Side-chain preferences of a helical minibinder at a nonpolar site on FliW

A loop phenylalanine lay at the heart of the site studied here on FliW, a flagellar assembly factor from a Spirochaetaceae bacterium. Leucine, valine and methionine side chains extended the nonpolar surface around it, and charged residues lined one edge. The binder was a helical protein of 68 residues. All structures and binding changes described here were computed by a model that judged predicted interfaces, and none was measured.

The target sequence was: MLQIQSKALGSCEIEEKQLIRFSNGLFGFESHTEFALLDAMQRPFYWLQSLRDIDISFLLINPYLFRSDYVLEVPDSDIEEIGAPDPDDILVFAIVTVPEDVREMTANLQGPVIINRRDSLGRQSIHLDPNWETRHRILGEADGKRDNAC

The starting design was: NSYLSDEEIEEALEEIEEKIEEAGKDEEKLEEIKELLFEVIDKVPDNQEGKKLVLSMYLIIVEVRLNQ

A model of the two together, with the target as the first chain:
């Protein structure tokens, strides 16, 4: 068991399998190469907590929960980078943006975070289907909001 | 006992939304809303997956505000 600090959850004990190495970090956070994958206090969310900087964490959700037609399609080289795992060992997440209004909460379906749960290796990839959005509203189109239409 | 009706869930969602808006960043009010959210989620039937997701999203918003 390892002891880590999480801004969202405080002091946490984690198993070594929950320590995930991202050799090239995440987009925009390339120097952050070690993260703890934590259950959030509420399903179905997870926290990806940087071990380098407590103020850097990412909220994750399994995109299938709100888009049942979502499937992982990423370059084979990205799968190889995380150890070429069997498909059943790949965890797929979308990064969530948390707003003040719940109807504006979005997930990045174009930039999935993929994790080899067997070898504890991860990376952010780019989906091969260009129609997936970077700011996909989890609850769908917000009714009546002009600012959202733009 | 046990599970809320569809109408009771919708009423709870409306109440929670109003409370979150009123609370702003008031920690005491946000903690009360967090407790209410846990109670409501526990009483939502498993086959109401969409409503459980919405409630979980509200809980995330409350938790983020509490940690700011």
């Amino acid at each position: 068991m390892l002891q880590i600090q999480s801004k969202a959850l405080g002091s946490c004990e984690i198993e070594e399998k929950q320590l995930i190495r991202f050799s090239n970090g995440l987009f925009g956070f390339e120097s952050h190469t070690e993260f703890a994958l934590l259950d959030a206090m509420q399903r179905p969310f997870y926290w990806l907590q940087s071990l380098r900087d407590i103020d850097i964490s990412f909220l994750l959700i399994n995109p299938y929960l709100f888009r049942s037609d979502y499937v992982l399609e990423v370059p084979d080289s990205d799968i190889e980078e995380i150890g070429a795992p069997d498909p059943d060992d790949i965890l797929v997440f979308a990064i969530v943006t948390v707003p003040e209004d719940v109807r504006e909460m979005t997930a990045n379906l174009q930039g999935p975070v993929i994790i080899n749960r067997r070898d504890s290796l991860g990376r952010q990839s780019i989906h091969l289907d260009p129609n997936w959005e970077t700011r996909h509203r989890i609850l769908g189109e917000a009714d009546g909001k002009r600012d959202n239409a733009c | 006992n046990s599970y809320l009706s569809d109408e009771e869930i919708e009423e709870a969602l409306e109440e929670i939304e109003e409370k979150i808006e009123e609370a702003g960043k008031d920690e005491e009010k946000l903690e009360e809303i967090k407790e209410l959210l846990f109670e409501v989620i526990d009483k939502v039937p498993d086959n109401q997956e969409g409503k459980k997701l919405v409630l979980s999203m509200y809980l995330i918003i409350v938790e983020v505000r509490l940690n700011q």

Helix 3 of the binder supplied most of the initial interface. Its M57 and I60 both rested on that phenylalanine, target F45, while its L53, V54, Y58, I61 and V64 covered nonpolar residues nearby. From helix 1, E17 formed a salt bridge with target R103. Each step substituted binder residues in the working design, the best obtained up to that point, and was compared with it.

The outcome of L13→I + P45→T was a predicted loss of binding. Neither binder position, one in helix 1 and one in a loop, held a steady contact with FliW before or after, so the interface offered no explanation. A β-branched residue in a helix and the loss of a rigid proline might each have disturbed the binder's own fold.

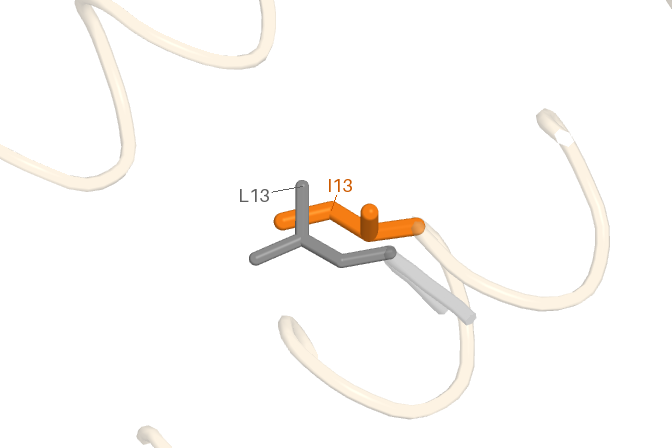
Close-up of L13→I, with the old side chain in gray and the new in orange; target residues, blue in these views, are too distant to appear here. Only one of the repeated predictions is pictured each time, with dashes for its possible hydrogen bonds; a bond that most other predictions lack is treated as absent in the text.

After V64→W + N67→Y, modelled binding was reduced. Near the end of helix 3, the tryptophan kept the valine's contact with target V98 and also reached target W47. The tyrosine settled against target K7 and A8, which the asparagine had only grazed, and hydrogen-bonded to the A8 backbone. The added contact brought no benefit, perhaps because such large rings were hard to accommodate at this end of the site.

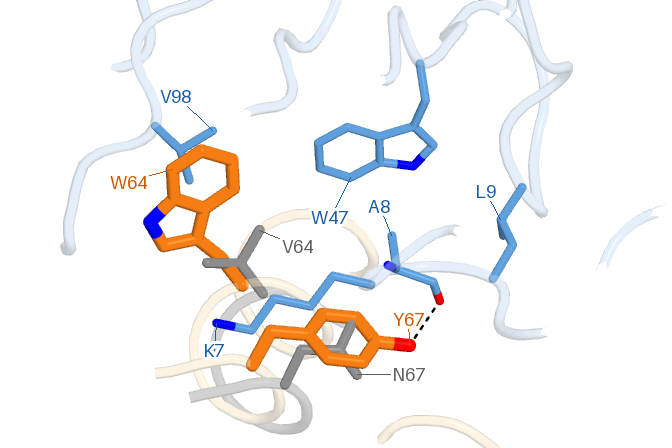
Close-up of V64→W + N67→Y with target K7, A8, L9, W47 and V98.

Compared with the working design, I60→F + V64→Y was predicted to bind far more weakly. The model could not place this variant reliably. Binder I60 had fitted among target F45, L59 and V98, with V64 beside it on V98, and rigid rings on successive helical turns plausibly crowded a space that suited smaller aliphatic groups.

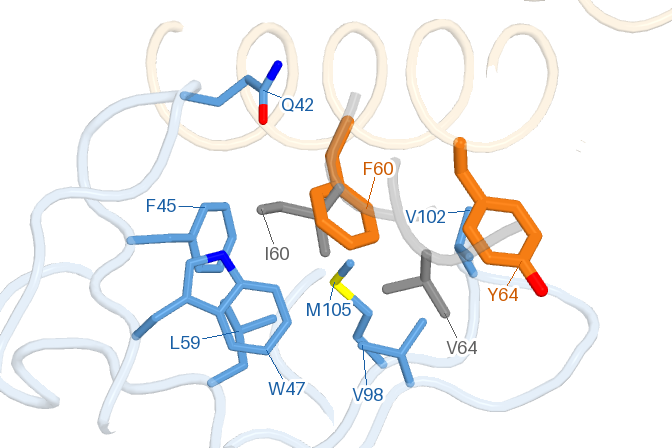
Close-up of I60→F + V64→Y with target Q42, F45, W47, L59, V98, V102 and M105.

With E17→K + E22→K, predicted affinity worsened. Binder E17 had paired with target R103 despite lying near the like-charged D101. Lysine gave up this salt bridge and put a positive charge beside the arginine. Since position 22 had no steady target contact in either form, the reversal at 17 was the likelier cause.

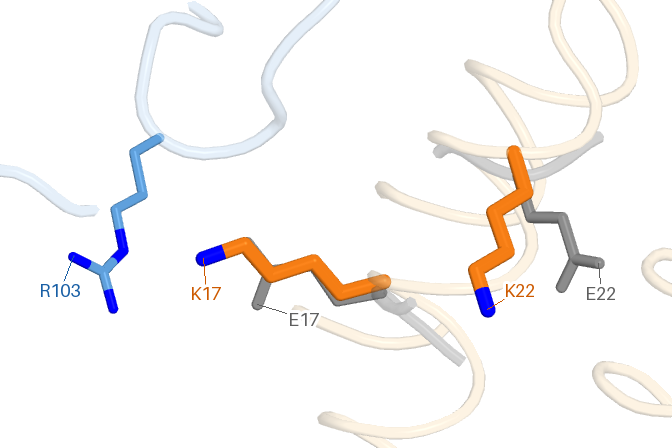
Close-up of E17→K + E22→K with target R103.

The substitutions K51→A + E63→Q produced no real change in predicted binding. Position 51 stayed clear of FliW, and glutamine at 63 lay against target M41 as the similarly shaped glutamate had. That contact apparently did not need a charge. The pair was not adopted.

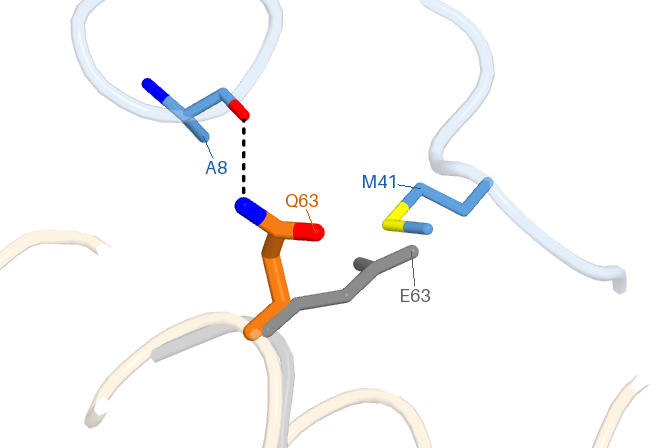
Close-up of E63→Q with target A8 and M41.

Modelled binding fell sharply after L53→F + I60→V. The leucine had rested on target P44, and the phenylalanine reached further, to target I61, F66, I138 and A142. The smaller valine kept F45 and L59 of the target but lost V98. Although binder I61 picked up V98 and E17 leaned on R103, binder M57 and Y58 both left V102, S56 left F45, and E21 approached the like-charged target D101. Enlarging one anchor while shrinking another may have tilted the helix.

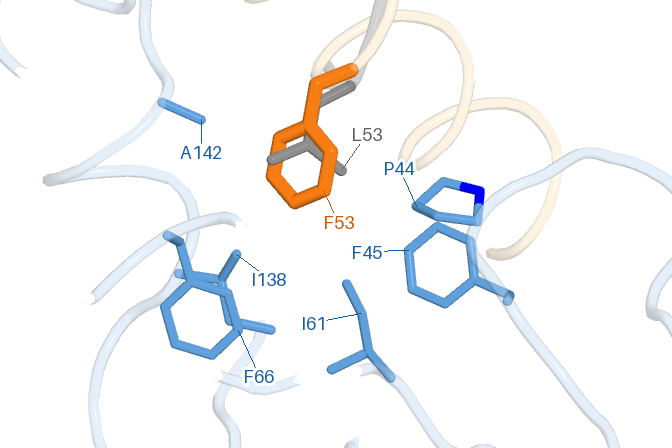
Close-up of L53→F with target P44, F45, I61, F66, I138 and A142.

Against the working design, M57→L + L59→N was weaker in the prediction. The binder adopted a different pose. Its M57 had spanned target F45, V102, M105, I138 and L139, whereas leucine made no steady contact. Position 59 left target Q42, and its asparagine lay against F29 and F58, hydrogen-bonding to Q124 and the F27 backbone. The relocation suggested that the original seat depended on the long, flexible methionine, although the asparagine could also have contributed.

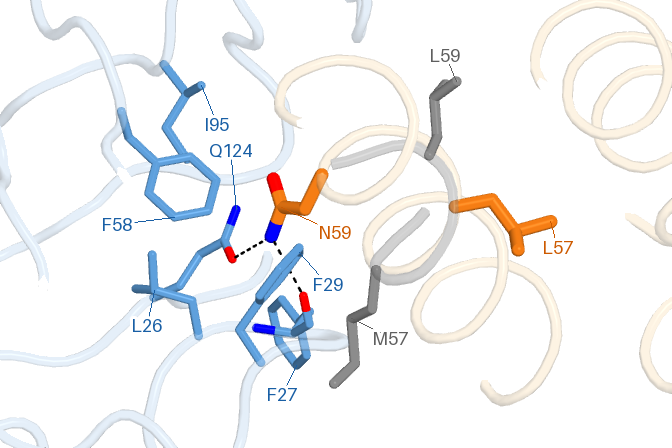
Close-up of L59→N + M57→L, the old binder laid onto the new pose, with target L26, F27, F29, F58, I95 and Q124.

For E17→R + Y58→K, the computed affinity declined. Arginine at 17 lost the salt bridge to target R103 and found no steady replacement. Lysine at 58 still touched target V102 and hydrogen-bonded to the backbone of the terminal C150, which binder V54 also reached, while binder S56 slipped off F45. A bond to a probably mobile chain end may have been poor compensation for an ion pair and an aromatic ring.

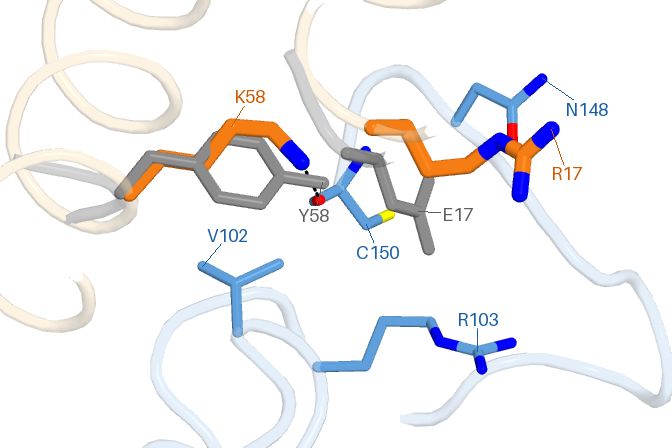
Close-up of Y58→K + E17→R with target V102, R103, N148 and C150.

The result of L53→E + V64→F was a large predicted loss of binding. No dependable complex emerged. A carboxylate replaced the leucine on target P44, where it would probably be costly to shield from water, and another aromatic ring replaced the valine on target V98. Either could have been responsible.

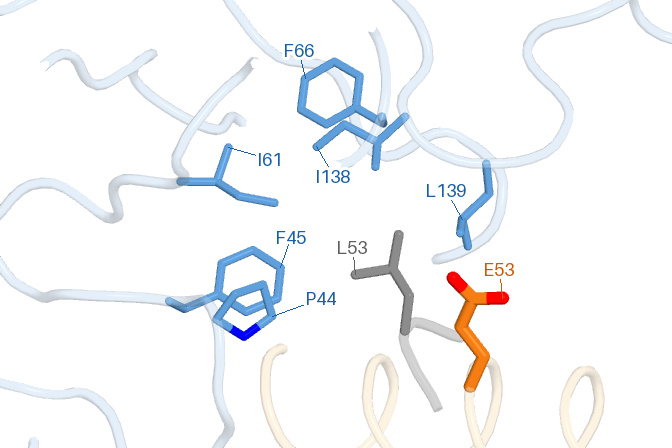
Close-up of L53→E with target P44, F45, I61, F66, I138 and L139.

Following L53→E + V54→A, predicted binding was greatly reduced. The binder's position was again uncertain. Here the glutamate came with an alanine, probably too short to cover target L139 as V54 had. The large loss shared by both glutamate variants pointed to a need for nonpolar character at 53, though the substitution was never made alone.

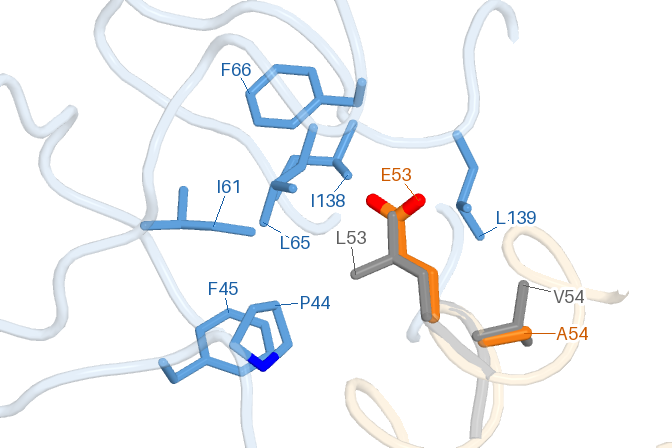
Close-up of L53→E + V54→A, laid onto the earlier design's pose, with target P44, F45, I61, L65, F66, I138 and L139.

Relative to the working design, E35→K + G50→K was predicted to bind more strongly. Neither position, in helices 2 and 3 respectively, had a steady target contact before or after, so direct interactions did not account for the gain. Replacing glycine may have steadied helix 3, and the lysines made a very acidic binder less negative, possibly easing repulsion from acidic parts of FliW. Both were carried forward.

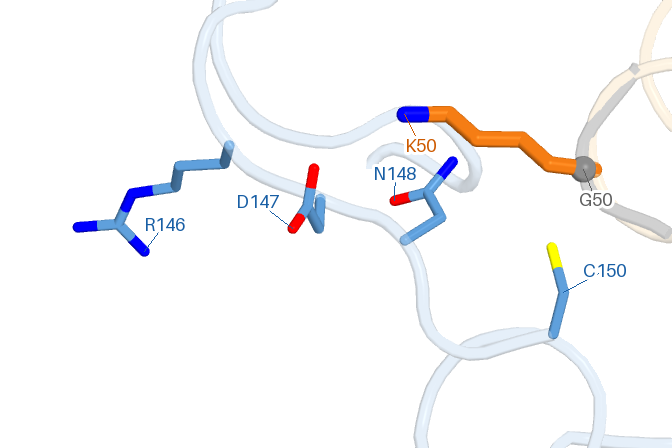
Close-up of G50→K with target R146, D147, N148 and C150.

With S56→N + V64→K, predicted affinity improved. Asparagine preserved the serine's hydrogen bond to the backbone of target R43 and lay against Q42 and R43 in place of F45. Lysine kept the valine's contact with target V98 and added a hydrogen bond to its backbone. Binder I60 gained target Q42, while binder I41 and E63 lost Q42 and M41 respectively. Polar tips able to meet exposed backbone seemed to suit these borders, and a slender lysine might fit where rings had not. Their shares of the gain could not be separated, and both entered the working design.

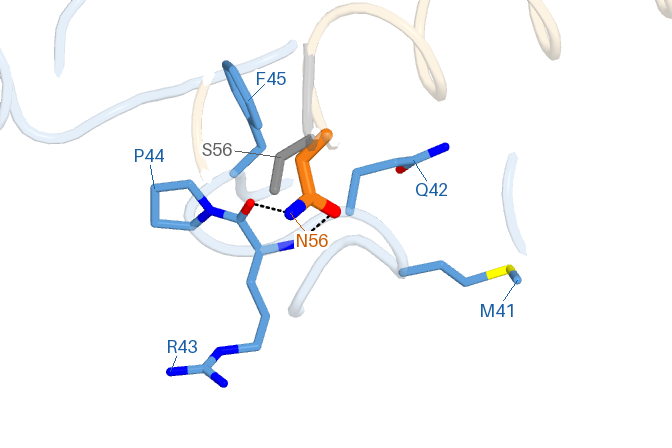
Close-up of S56→N with target M41, Q42, R43, P44 and F45.

The outcome of E17→Y + E63→R was a large loss in modelled binding. The variant could not be positioned with confidence. Tyrosine removed the charge that had paired with target R103, and arginine introduced a long cation at 63, which by then only brushed target Q42. The lost salt bridge fitted the earlier results at 17, but the arginine may have deepened the decline.

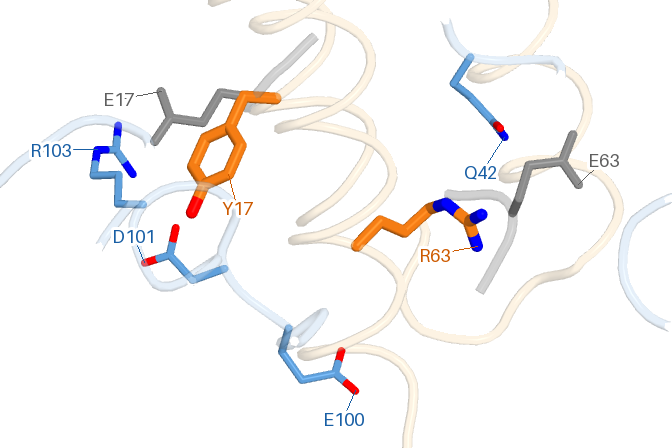
Close-up of E63→R + E17→Y, laid onto the earlier design's pose, with target Q42, E100, D101 and R103.

After I41→L + I60→L, binding was predicted to be stronger. Position 41 in helix 2 had no steady target contact with either side chain, and leucine at 60 met the same target residues as isoleucine: Q42, F45, L59, V98 and M105. The contacts therefore left the gain unexplained. Leucine favors helices more than isoleucine does, and its later branch point may have filled the pocket more comfortably. Both leucines were retained.

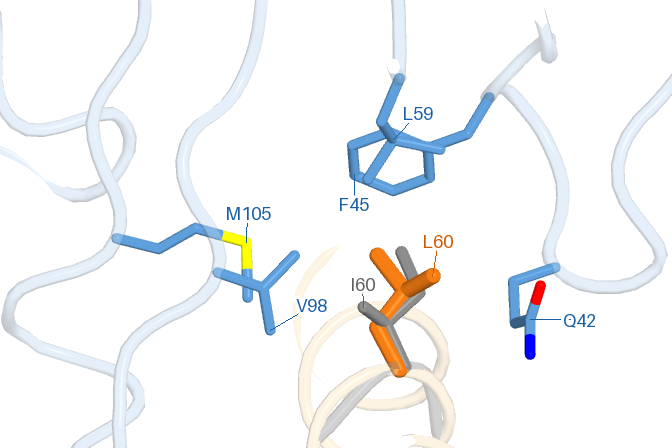
Close-up of I60→L with target Q42, F45, L59, V98 and M105.

Set against the working design, K52→E + Y58→I gave much weaker predicted binding. No trustworthy pose was obtained. Binder K52 had made no steady contact, whereas Y58 had covered target V102. Isoleucine may have been too compact to stand in for the ring, and the charge reversal also made the binder more acidic again.

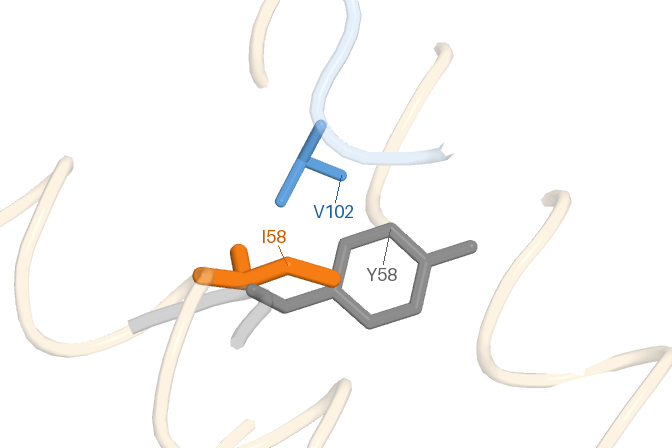
Close-up of Y58→I with target V102.

For L53→Q + L60→T, the computed affinity worsened greatly. The model settled on no reliable arrangement. Both leucines had been touching target F45, with L53 also on P44 and L60 in the neighboring pocket. Polar replacements presumably removed much of the hydrophobic incentive to bury this surface.

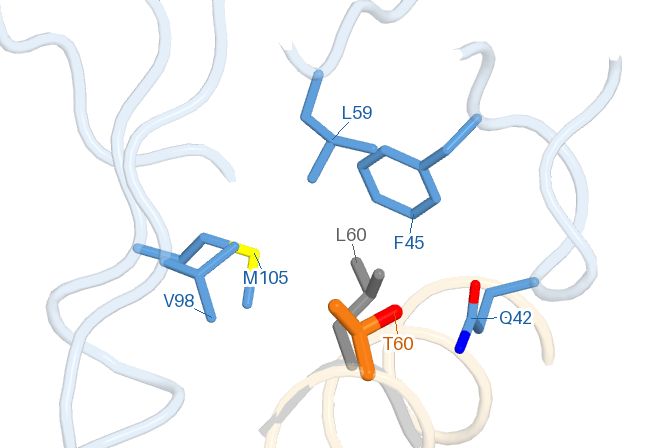
Close-up of L60→T, laid onto the earlier design's pose, with target Q42, F45, L59, V98 and M105.

The pair M57→I + Y58→L led to a large predicted loss of binding. Isoleucine kept target F45, V102, M105 and L139 but fell short of I138, and leucine stayed on V102. Binder V54 regained L139, while binder L60 and I61 both lost target M105. Nonpolar character alone was evidently insufficient here, suggesting that the methionine's reach or the tyrosine's breadth mattered as well.

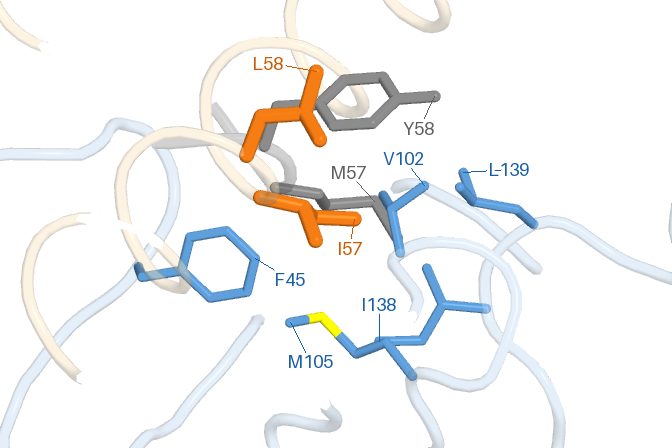
Close-up of M57→I + Y58→L with target F45, V102, M105, I138 and L139.

Modelled binding dropped steeply after M57→Q + L60→P. The binder moved off its site around target F45. Glutamine instead hydrogen-bonded to target Q124 and the F27 backbone, and proline touched T97. Both central nonpolar anchors were gone, and proline, lacking a backbone amide hydrogen, probably distorted helix 3.

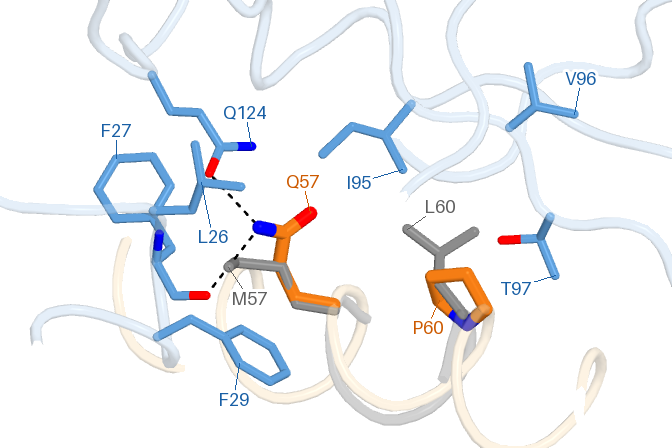
Close-up of M57→Q + L60→P, the old binder laid onto the new pose, with target L26, F27, F29, I95, V96, T97 and Q124.

In comparison with the working design, L53→A + L60→Y was predicted to be far weaker. Its placement on FliW was unresolved. Alanine would have left target P44 and F45 less covered, while tyrosine, like phenylalanine before it, was probably too bulky for the pocket at 60.

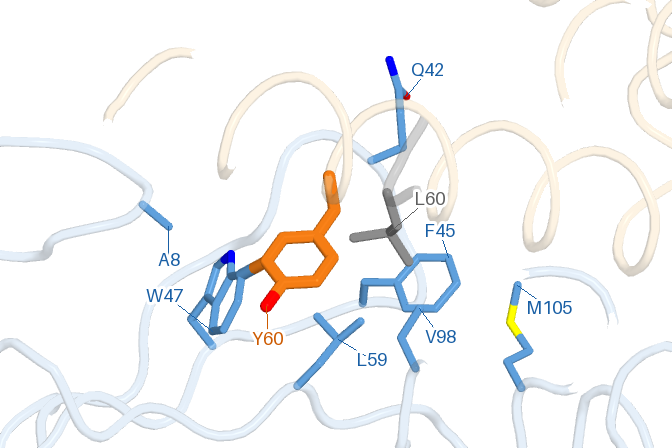
Close-up of L60→Y with target A8, Q42, F45, W47, L59, V98 and M105.

The best design overall carried E35→K + I41→L + G50→K + S56→N + I60→L + V64→K. It was predicted to bind far better than the starting design, through a confidently modelled interface.

Its sequence was: NSYLSDEEIEEALEEIEEKIEEAGKDEEKLEEIKKLLFEVLDKVPDNQEKKKLVLNMYLLIVEKRLNQ

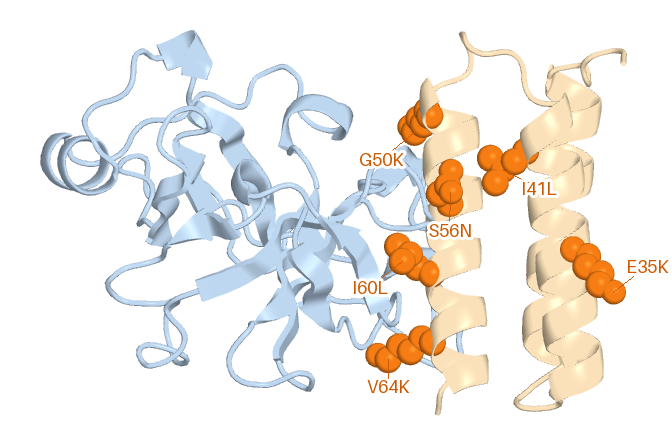
The whole final complex, with the target in pale blue, the binder in pale orange and side chains that differ from the start as orange spheres.

Taken together, the predictions favored a helix presenting closely fitted nonpolar side chains to target F45 and its surroundings. Binder L53 covered P44 and F45, the flexible M57 reached across to I138 and L139, and L60 filled the pocket lined by target F45, L59, V98 and M105. Binder Y58 and I61 covered V102, and binder L59 rested on Q42. At the borders, the favored design used N56 and K64 to hydrogen-bond to the backbones of target R43 and V98, with E17 and R65 forming salt bridges to target R103 and E100. Lysines at 35 and 50 helped as a pair without steady contact.

Because substitutions always came in pairs, the cautions rested on recurring patterns. The predictions disfavored aromatic rings at binder positions 53, 60 and 64, small or polar residues at 53 and 60, proline within helix 3, and replacement of E17, M57 or Y58. Extra contacts alone did not improve predicted binding, and every gain kept a medium-sized aliphatic residue at 53 and 60, with methionine between them at 57.